Reading a nanobody interface on a DUF4258 protein

The target is a DUF4258 domain-containing protein from Cystobacterineae, possibly just one domain of it, and the binder is a nanobody.

Target sequence: MDVFFDVGPFRLTRHAKQRAVERGISLEVVRIVIRHGMPLRDERGDRYSVQGVRRPCCIPPGLWNKALGVVVPVDRYGDIPTLIRESGPKAGAGRG

Starting nanobody: EVQLLESGGGLVQPGGSLRLSCAASGRTDSIIYMGWFRQAPGKGREFVATIKWIDGSTYYGDSVKGRFTISRDNSKNTAYLQMNSLRAEDTAVYYCAAVAWEDISPGARRPSLYWGQGTQVTVSS

Computed backbone of the complex, before any changes:
Amino acid sequence: MDVFFDVGPFRLTRHAKQRAVERGISLEVVRIVIRHGMPLRDERGDRYSVQGVRRPCCIPPGLWNKALGVVVPVDRYGDIPTLIRESGPKAGAGRG
Amino acid sequence: EVQLLESGGGLVQPGGSLRLSCAASGRTDSIIYMGWFRQAPGKGREFVATIKWIDGSTYYGDSVKGRFTISRDNSKNTAYLQMNSLRAEDTAVYYCAAVAWEDISPGARRPSLYWGQGTQVTVSS
């Protein structure tokens, strides 16, 4: 059983942990997005997303699909202040 | 890149103390966290302690809270784990870990995890 209280060495804030529960984002998905996601840096810090990224062969397609649409910000202090599920599909579209 | 050099493991009696050290080299200005994990035979890896490099904030696993103290010396890029009141269940290989920024390409970076080779701590009566 490998349930981290933080993602690898990263520390999720209380707010980010609450968002994970609310949005159904597992810690395993967060690890995938940080490890394999495309980094984007702006004035707010760094953020990571697997949108548009080719699935690595070591990650099962079902698990990869759960990571699509998840955005993981990492602030300049190395903490994950929140977790974002981008609404590419609308609520009705998300059922497809 | 960050390289980690661990020292200080060994054999100690229950109730005794031991101090682990982890010296970082390479791109040490990119370090975000340093800390320790441990792995006992037949068990998964367990978080022990971590220290945030920028502000010195410390975080401990529940099993070691109150007995272990993590500290740092920024001038030596070294983290220390003071282990007091040691118990048989603390027997494990202790791995130093660091989180540091890794440059992927110009303007892009990723937090990456670096591990030491591990040092054995054995608590035996």

The site is made of target loops, which present aromatic residues (Phe4, Phe5, Phe10, Tyr48, Tyr77), acids (Asp2, Asp46, Asp75, Asp79) and arginines (Arg11, Arg41, Arg76), along with Pro9, Met38, Pro39, Leu40, Val74 and Gly78. Numbering runs sequentially along each chain, without an antibody scheme.

All structures here are models, and every effect on binding is a prediction drawn from them. Each variant changes the nanobody and is compared with the parent, the best design up to that point.

Problem. What happens when CDR1 receives p.Tyr33Asn?

Solution. Predicted binding is much stronger, and this variant becomes the parent. The tyrosine lay against target Gly78 and hydrogen-bonded to Asp79; asparagine only grazes that loop and Pro9. The nanobody shifts, bringing its Ile32 against target Tyr77, its Phe37 against target Pro9, and its Lys52 into a hydrogen bond with the Tyr77 backbone. Removing the ring probably allows a better seating.

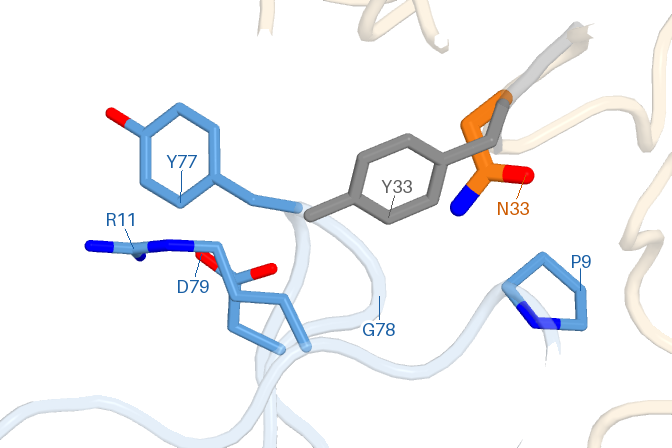
The p.Tyr33Asn change, with the old side chain gray, the new one orange, and target residues including Pro9, Tyr77, Gly78 and Asp79 blue. Each close-up shows one of several predicted models, with close polar atoms joined by dashes; the text follows the consensus of the predictions, so the two can differ.

Problem. How does p.Val99Leu in CDR3 fare?

Solution. It ranks about level, so the parent stays. Both hydrophobic side chains rest on target Pro9 and Phe10, and the extra carbon finds no new partner.

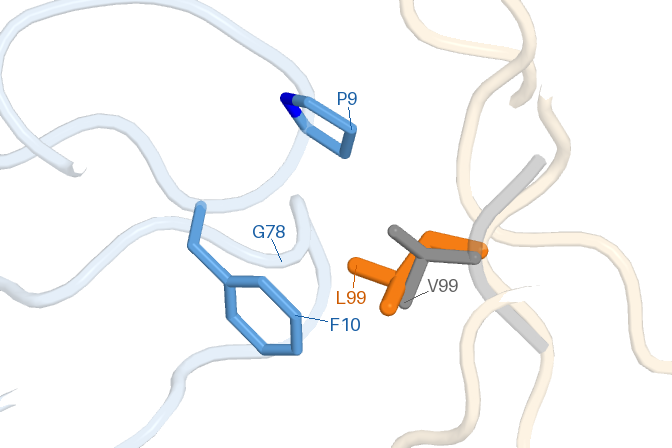
The p.Val99Leu change beside target Pro9 and Phe10.

Problem. What follows from p.Asn33Arg, p.Ile54Leu and p.Arg109Lys, one in each CDR?

Solution. This is a far poorer predicted binder. Arg33 reaches target Pro9 and forms a salt bridge with Asp79, while Leu54 keeps isoleucine's contacts with target Arg76 and Tyr77. Lys109 retains the backbone hydrogen bond to target Tyr48 but loses the salt bridge to Asp46. The binder's Lys52 also gives up its bond to target Tyr77, and its Trp101 leaves Asp46. No single change can be blamed.

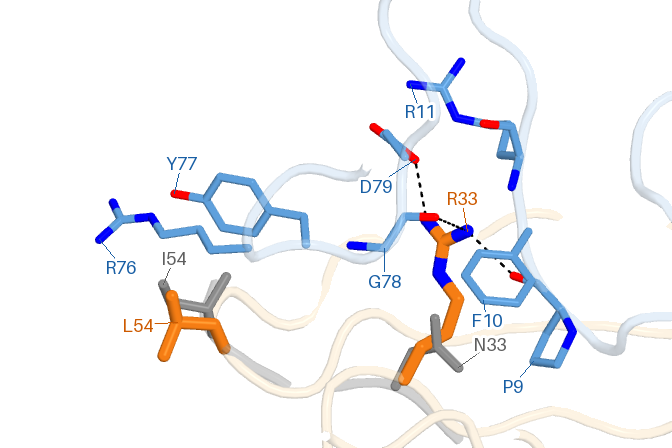
The p.Asn33Arg and p.Ile54Leu changes near target Pro9, Arg76, Tyr77 and Asp79.

Problem. What does p.Thr50Trp do in CDR2?

Solution. Predicted binding is essentially unchanged, and the parent stands. Threonine had no consistent partner, whereas tryptophan reaches target Pro9, and binder Asn33 now bonds to the target's Tyr77 backbone. Binder Lys52, however, sits near the similarly charged target Arg11, perhaps offsetting these gains.

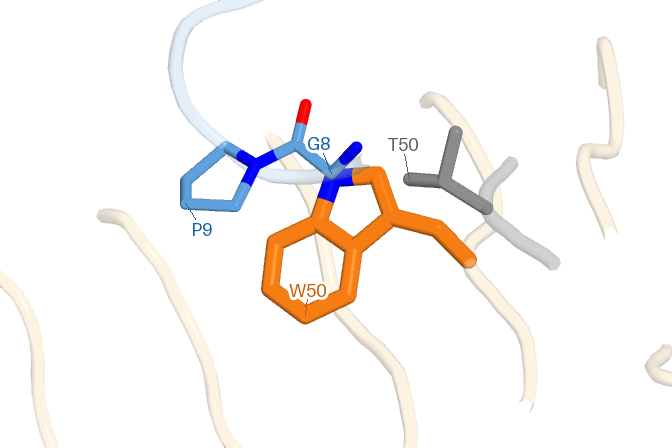
The p.Thr50Trp change beside target Gly8 and Pro9.

Problem. Where do p.Lys52Ala and p.Asp55Trp in CDR2, with p.Arg110Leu in CDR3, take the design?

Solution. It ranks far worse, and cannot be placed reliably on the target. In the parent, Lys52 holds target Tyr77 and pairs with Asp79, Asp55 touches Tyr77, and Arg110 lies against target Tyr48. Alanine cannot supply lysine's polar bonds, a plausible but unisolated cause.

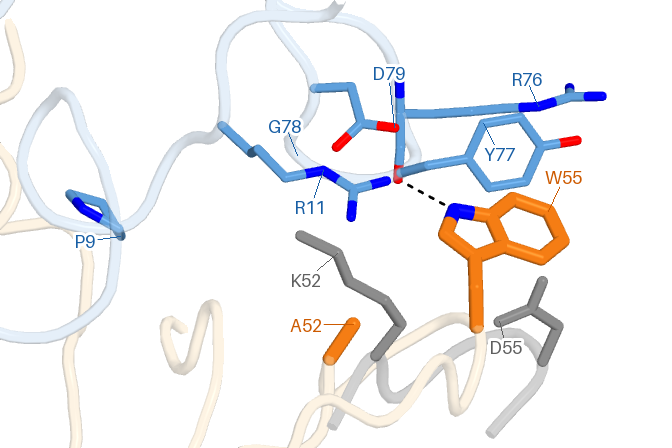
The p.Lys52Ala and p.Asp55Trp changes with target Arg76, Tyr77 and Asp79.

Problem. What about combining p.Thr50Trp and p.Val99Leu with p.Ala108Leu in CDR3?

Solution. The modelled interface improves, and all three changes enter the parent. Trp50 only brushes target Pro9, and Leu99 still covers Pro9 and Phe10. Where alanine scarcely reached target Pro39, Leu108 lies against both Pro39 and Arg41. That added surface is a likely contributor, since the other changes were neutral singly, but Leu108 is not tested alone.

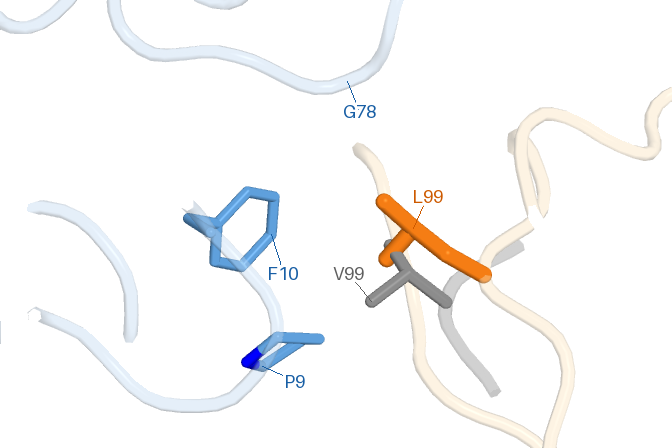
The p.Val99Leu change in this combination, with target Pro9, Phe10 and Gly78.

Problem. How does the nanobody respond to p.Asn33Ser, p.Tyr59Gly in CDR2 and p.Arg109Ser?

Solution. It ranks much worse, with no dependable binding geometry. In the parent, Asn33 bonds to the target's Tyr77 backbone, Tyr59 meets target Phe4, and Arg109 pairs with target Asp46. Shortening all three may remove too much support at once.

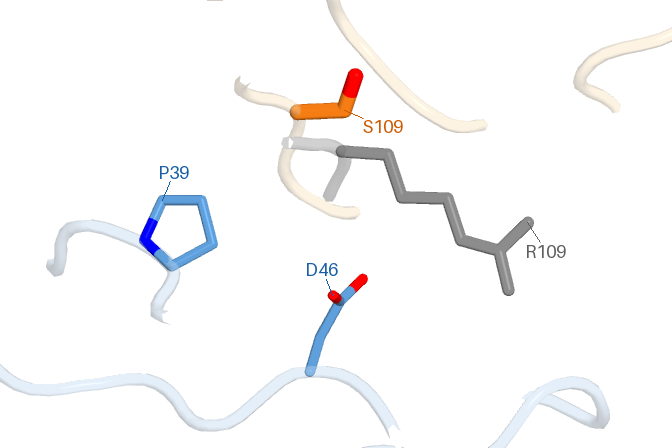
The p.Arg109Ser change with target Pro39 and Asp46.

Problem. What comes of p.Ile32Trp in CDR1, with p.Ile104Pro and p.Arg109Lys in CDR3?

Solution. Again the ranking is far worse and the placement uncertain. The parent's Ile32 touches target Tyr77, its Ile104 covers target Met38 and Pro39, and its Arg109 engages Asp46. Tryptophan adds bulk, proline constrains the loop and lysine offers fewer hydrogen bonds; any could contribute.

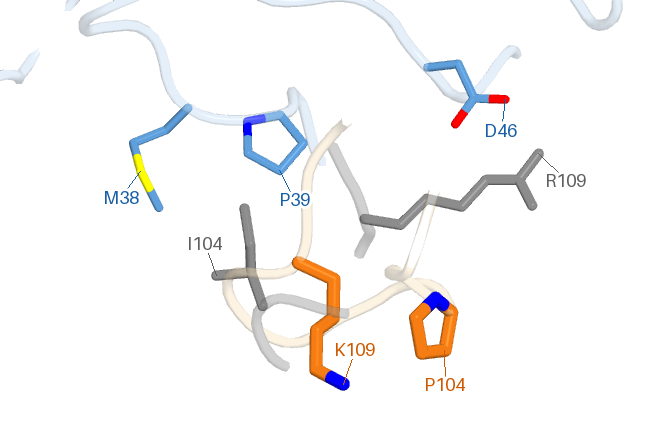
The p.Arg109Lys and p.Ile104Pro changes, overlaid on the parent's pose, with target Met38, Pro39 and Asp46.

Problem. What is the effect of p.Ile54Leu and p.Asp55Leu in CDR2?

Solution. The variant is predicted to bind more tightly and becomes the parent. Position 54 still touches target Arg76 and Tyr77, and position 55 still touches Tyr77, although Lys52 no longer leans on that residue. Leucine may suit an aromatic neighbour better than charged aspartate does, but the two changes share the credit.

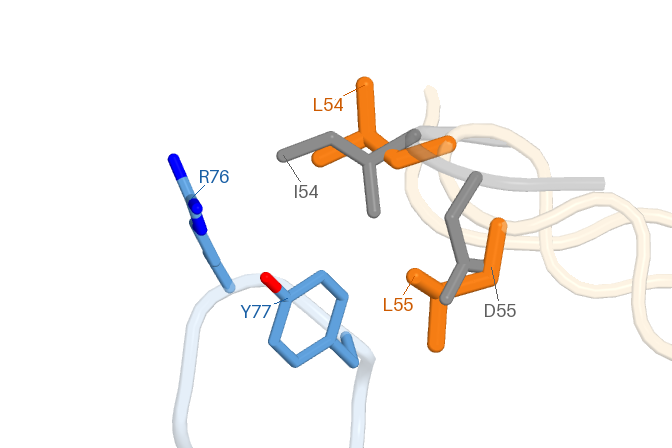
The p.Ile54Leu and p.Asp55Leu changes beside target Arg76 and Tyr77.

Problem. How do p.Ile32Leu, p.Leu99Gln and p.Leu108Ala work together?

Solution. Predicted binding is much weaker. Residue 32 moves from target Tyr77 to Gly78, polar Gln99 keeps target Pro9 but loses Phe10, and Ala108 leaves target Arg41 and hardly reaches Pro39. Thinner hydrophobic contact across the site is a reasonable explanation.

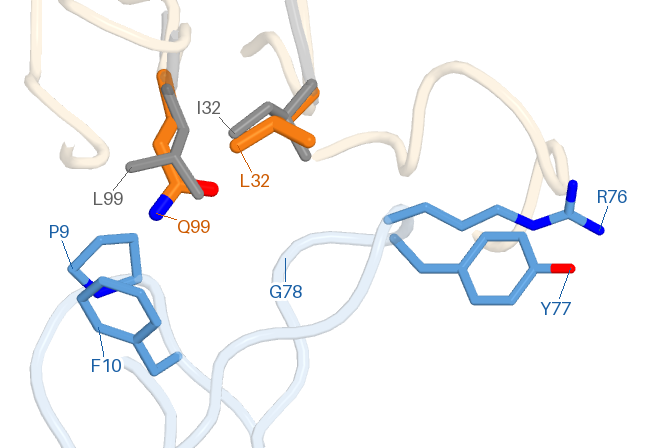
The p.Leu99Gln and p.Ile32Leu changes with target Pro9, Phe10, Tyr77 and Gly78.

Problem. What results from p.Tyr59Leu, plus p.Ser105Asp and p.Arg109Lys in CDR3?

Solution. The modelled interface deteriorates sharply. Leu59 loses tyrosine's contacts with target Phe5 and Arg11. Ser105 hydrogen-bonded to target Arg41, but aspartate finds no stable partner despite its complementary charge. Lys109 again keeps the backbone bond to target Tyr48 without bridging to Asp46. These losses cannot be weighed separately.

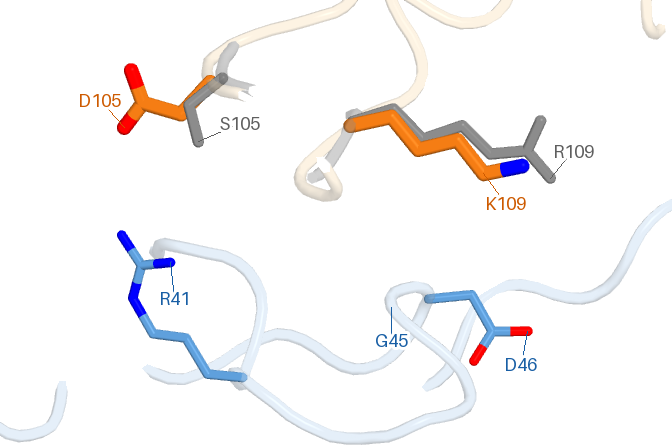
The p.Arg109Lys and p.Ser105Asp changes with target Arg41 and Asp46.

Problem. In this parent, what does the reversion p.Asn33Tyr do?

Solution. It gives a much poorer predicted binder. Tyrosine touches target Phe5 and bonds to Asp79, but both residue 33 and binder Lys52 lose their bonds to the target's Tyr77 backbone. Binder Leu54 and Ile104 also lose target Arg76 and Met38, respectively. The ring seems to gain local contacts at the expense of the overall fit.

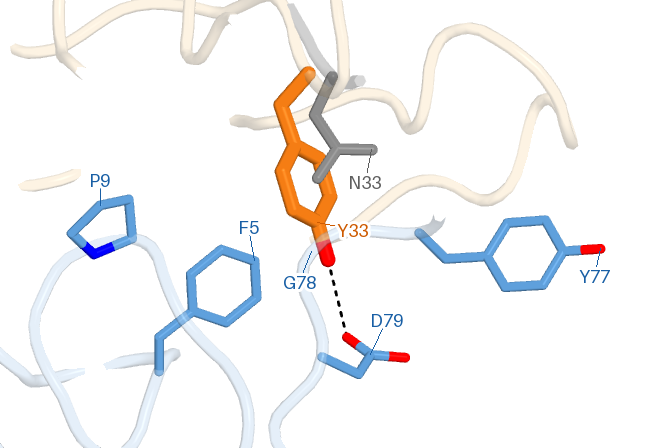
The p.Asn33Tyr change with target Phe5, Tyr77 and Asp79.

Problem. How does pairing p.Leu55Tyr with p.Trp101Gly in CDR3 turn out?

Solution. The pair ranks far worse, leaving the docking unresolved. The parent sets Leu55 against target Tyr77 and Trp101 against target Asp46. Glycine removes a large ring and may loosen CDR3, though the tyrosine could also matter.

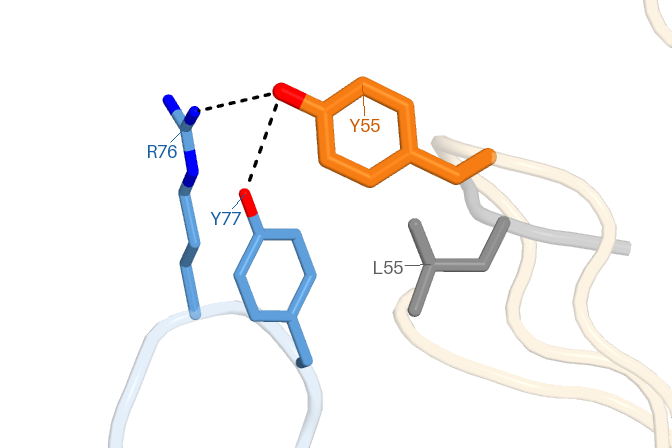
The p.Leu55Tyr change with target Arg76 and Tyr77.

Problem. And p.Leu99Met together with p.Trp101Asn?

Solution. This too ranks far worse, with no trustworthy arrangement of the complex. Methionine keeps the hydrophobic character of the leucine that covered target Pro9 and Phe10, so losing the tryptophan beside target Asp46 is the likelier cause, though it is not isolated.

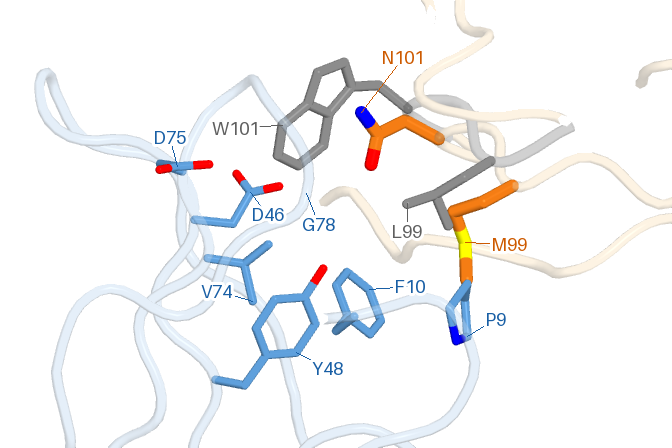
The p.Leu99Met and p.Trp101Asn changes with target Pro9, Phe10, Asp46 and Val74.

Problem. What does p.Trp101Arg do alone?

Solution. The variant is predicted to bind much more weakly. Arg101 forms a salt bridge with target Asp46, where tryptophan simply rested, but binder Arg109 loses its own bridge to that aspartate. The charge pair is merely exchanged, and the broad ring, absent from every variant tried at this position, appears to matter.

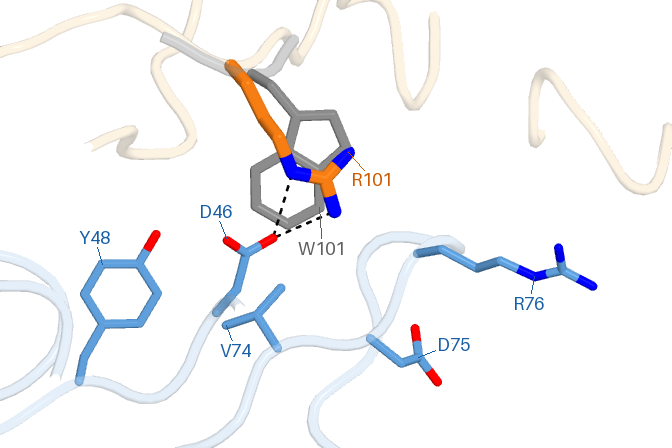
The p.Trp101Arg change with target Asp46, Tyr48 and Val74.

Problem. What happens with p.Trp50Met?

Solution. Predicted binding is weaker. In this parent Trp50 lies against target Phe4 and Phe5, whereas methionine only skims Pro9 and Arg11. Binder Phe37 loses target Phe4, and binder Asn33 switches its bond from the target's Tyr77 backbone to that of Pro9. Tryptophan, neutral when first introduced, seems useful once it meets these aromatic rings.

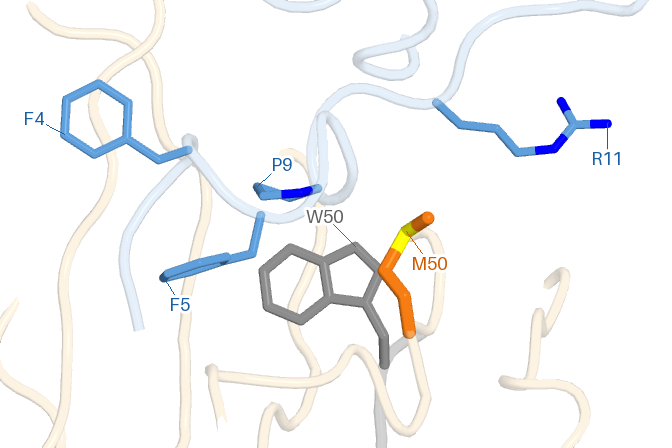
The p.Trp50Met change with target Phe4, Phe5, Pro9 and Arg11.

Problem. How do p.Asn33Ser and p.Ile104Leu compare with the parent?

Solution. They rank worse. Serine loses asparagine's bond to the target's Tyr77 backbone, perhaps being too short, and Leu104 keeps target Pro39 but loses Met38. Either loss could be responsible.

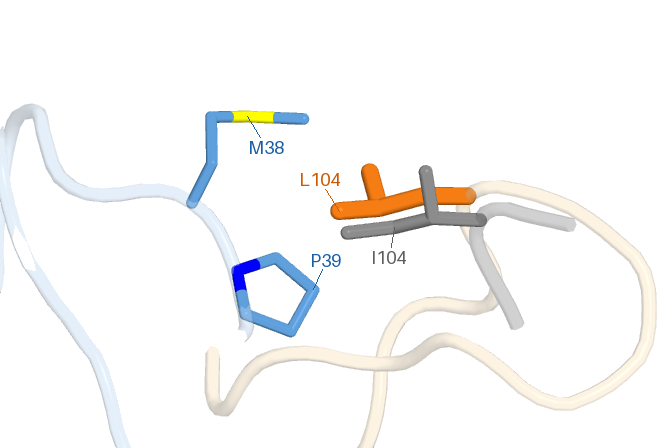
The p.Ile104Leu change with target Met38 and Pro39.

The best design carries p.Tyr33Asn, p.Thr50Trp, p.Ile54Leu, p.Asp55Leu, p.Val99Leu and p.Ala108Leu. It ranks far better than the start, and its interface is predicted with confidence.

Final nanobody: EVQLLESGGGLVQPGGSLRLSCAASGRTDSIINMGWFRQAPGKGREFVAWIKWLLGSTYYGDSVKGRFTISRDNSKNTAYLQMNSLRAEDTAVYYCAALAWEDISPGLRRPSLYWGQGTQVTVSS

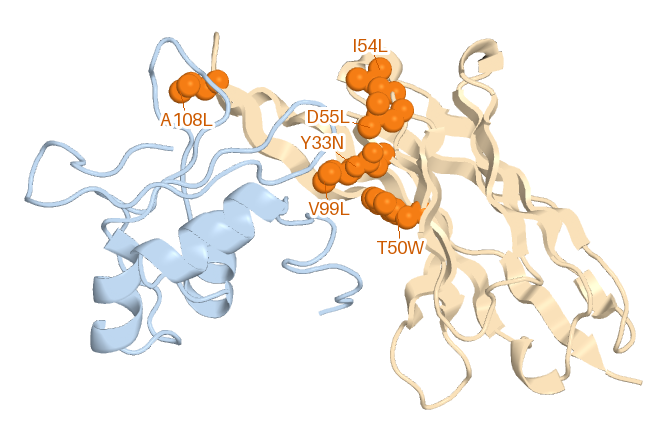
The final complex, with the target pale blue, the nanobody pale orange, and side chains that differ from the start as orange spheres.

What does this target want? Around its Tyr77, the predictions favor a compact hydrogen-bonding asparagine at binder position 33, aliphatic side chains at 32, 54 and 55, and Lys52 to reach the backbone and target Asp79. At the target's Phe4 and Phe5 they favor aromatic partners: binder Trp50 and Tyr59, alongside framework Phe37 and Phe47.

In CDR3, they favor a hydrophobic residue at 99 over target Pro9 and Phe10, Ile104 and Leu108 around target Pro39, Ser105 toward target Arg41, and both Trp101 and Arg109 at target Asp46. Single changes support Asn33, Trp101 and, in its later setting, Trp50; the other preferences rest on combinations or modelled contacts.

The predictions argue against tyrosine at 33, against replacing Trp101, and, less directly, against lysine or serine at 109. They also disfavor gaining a salt bridge or hydrogen bond at the cost of neighbouring contacts.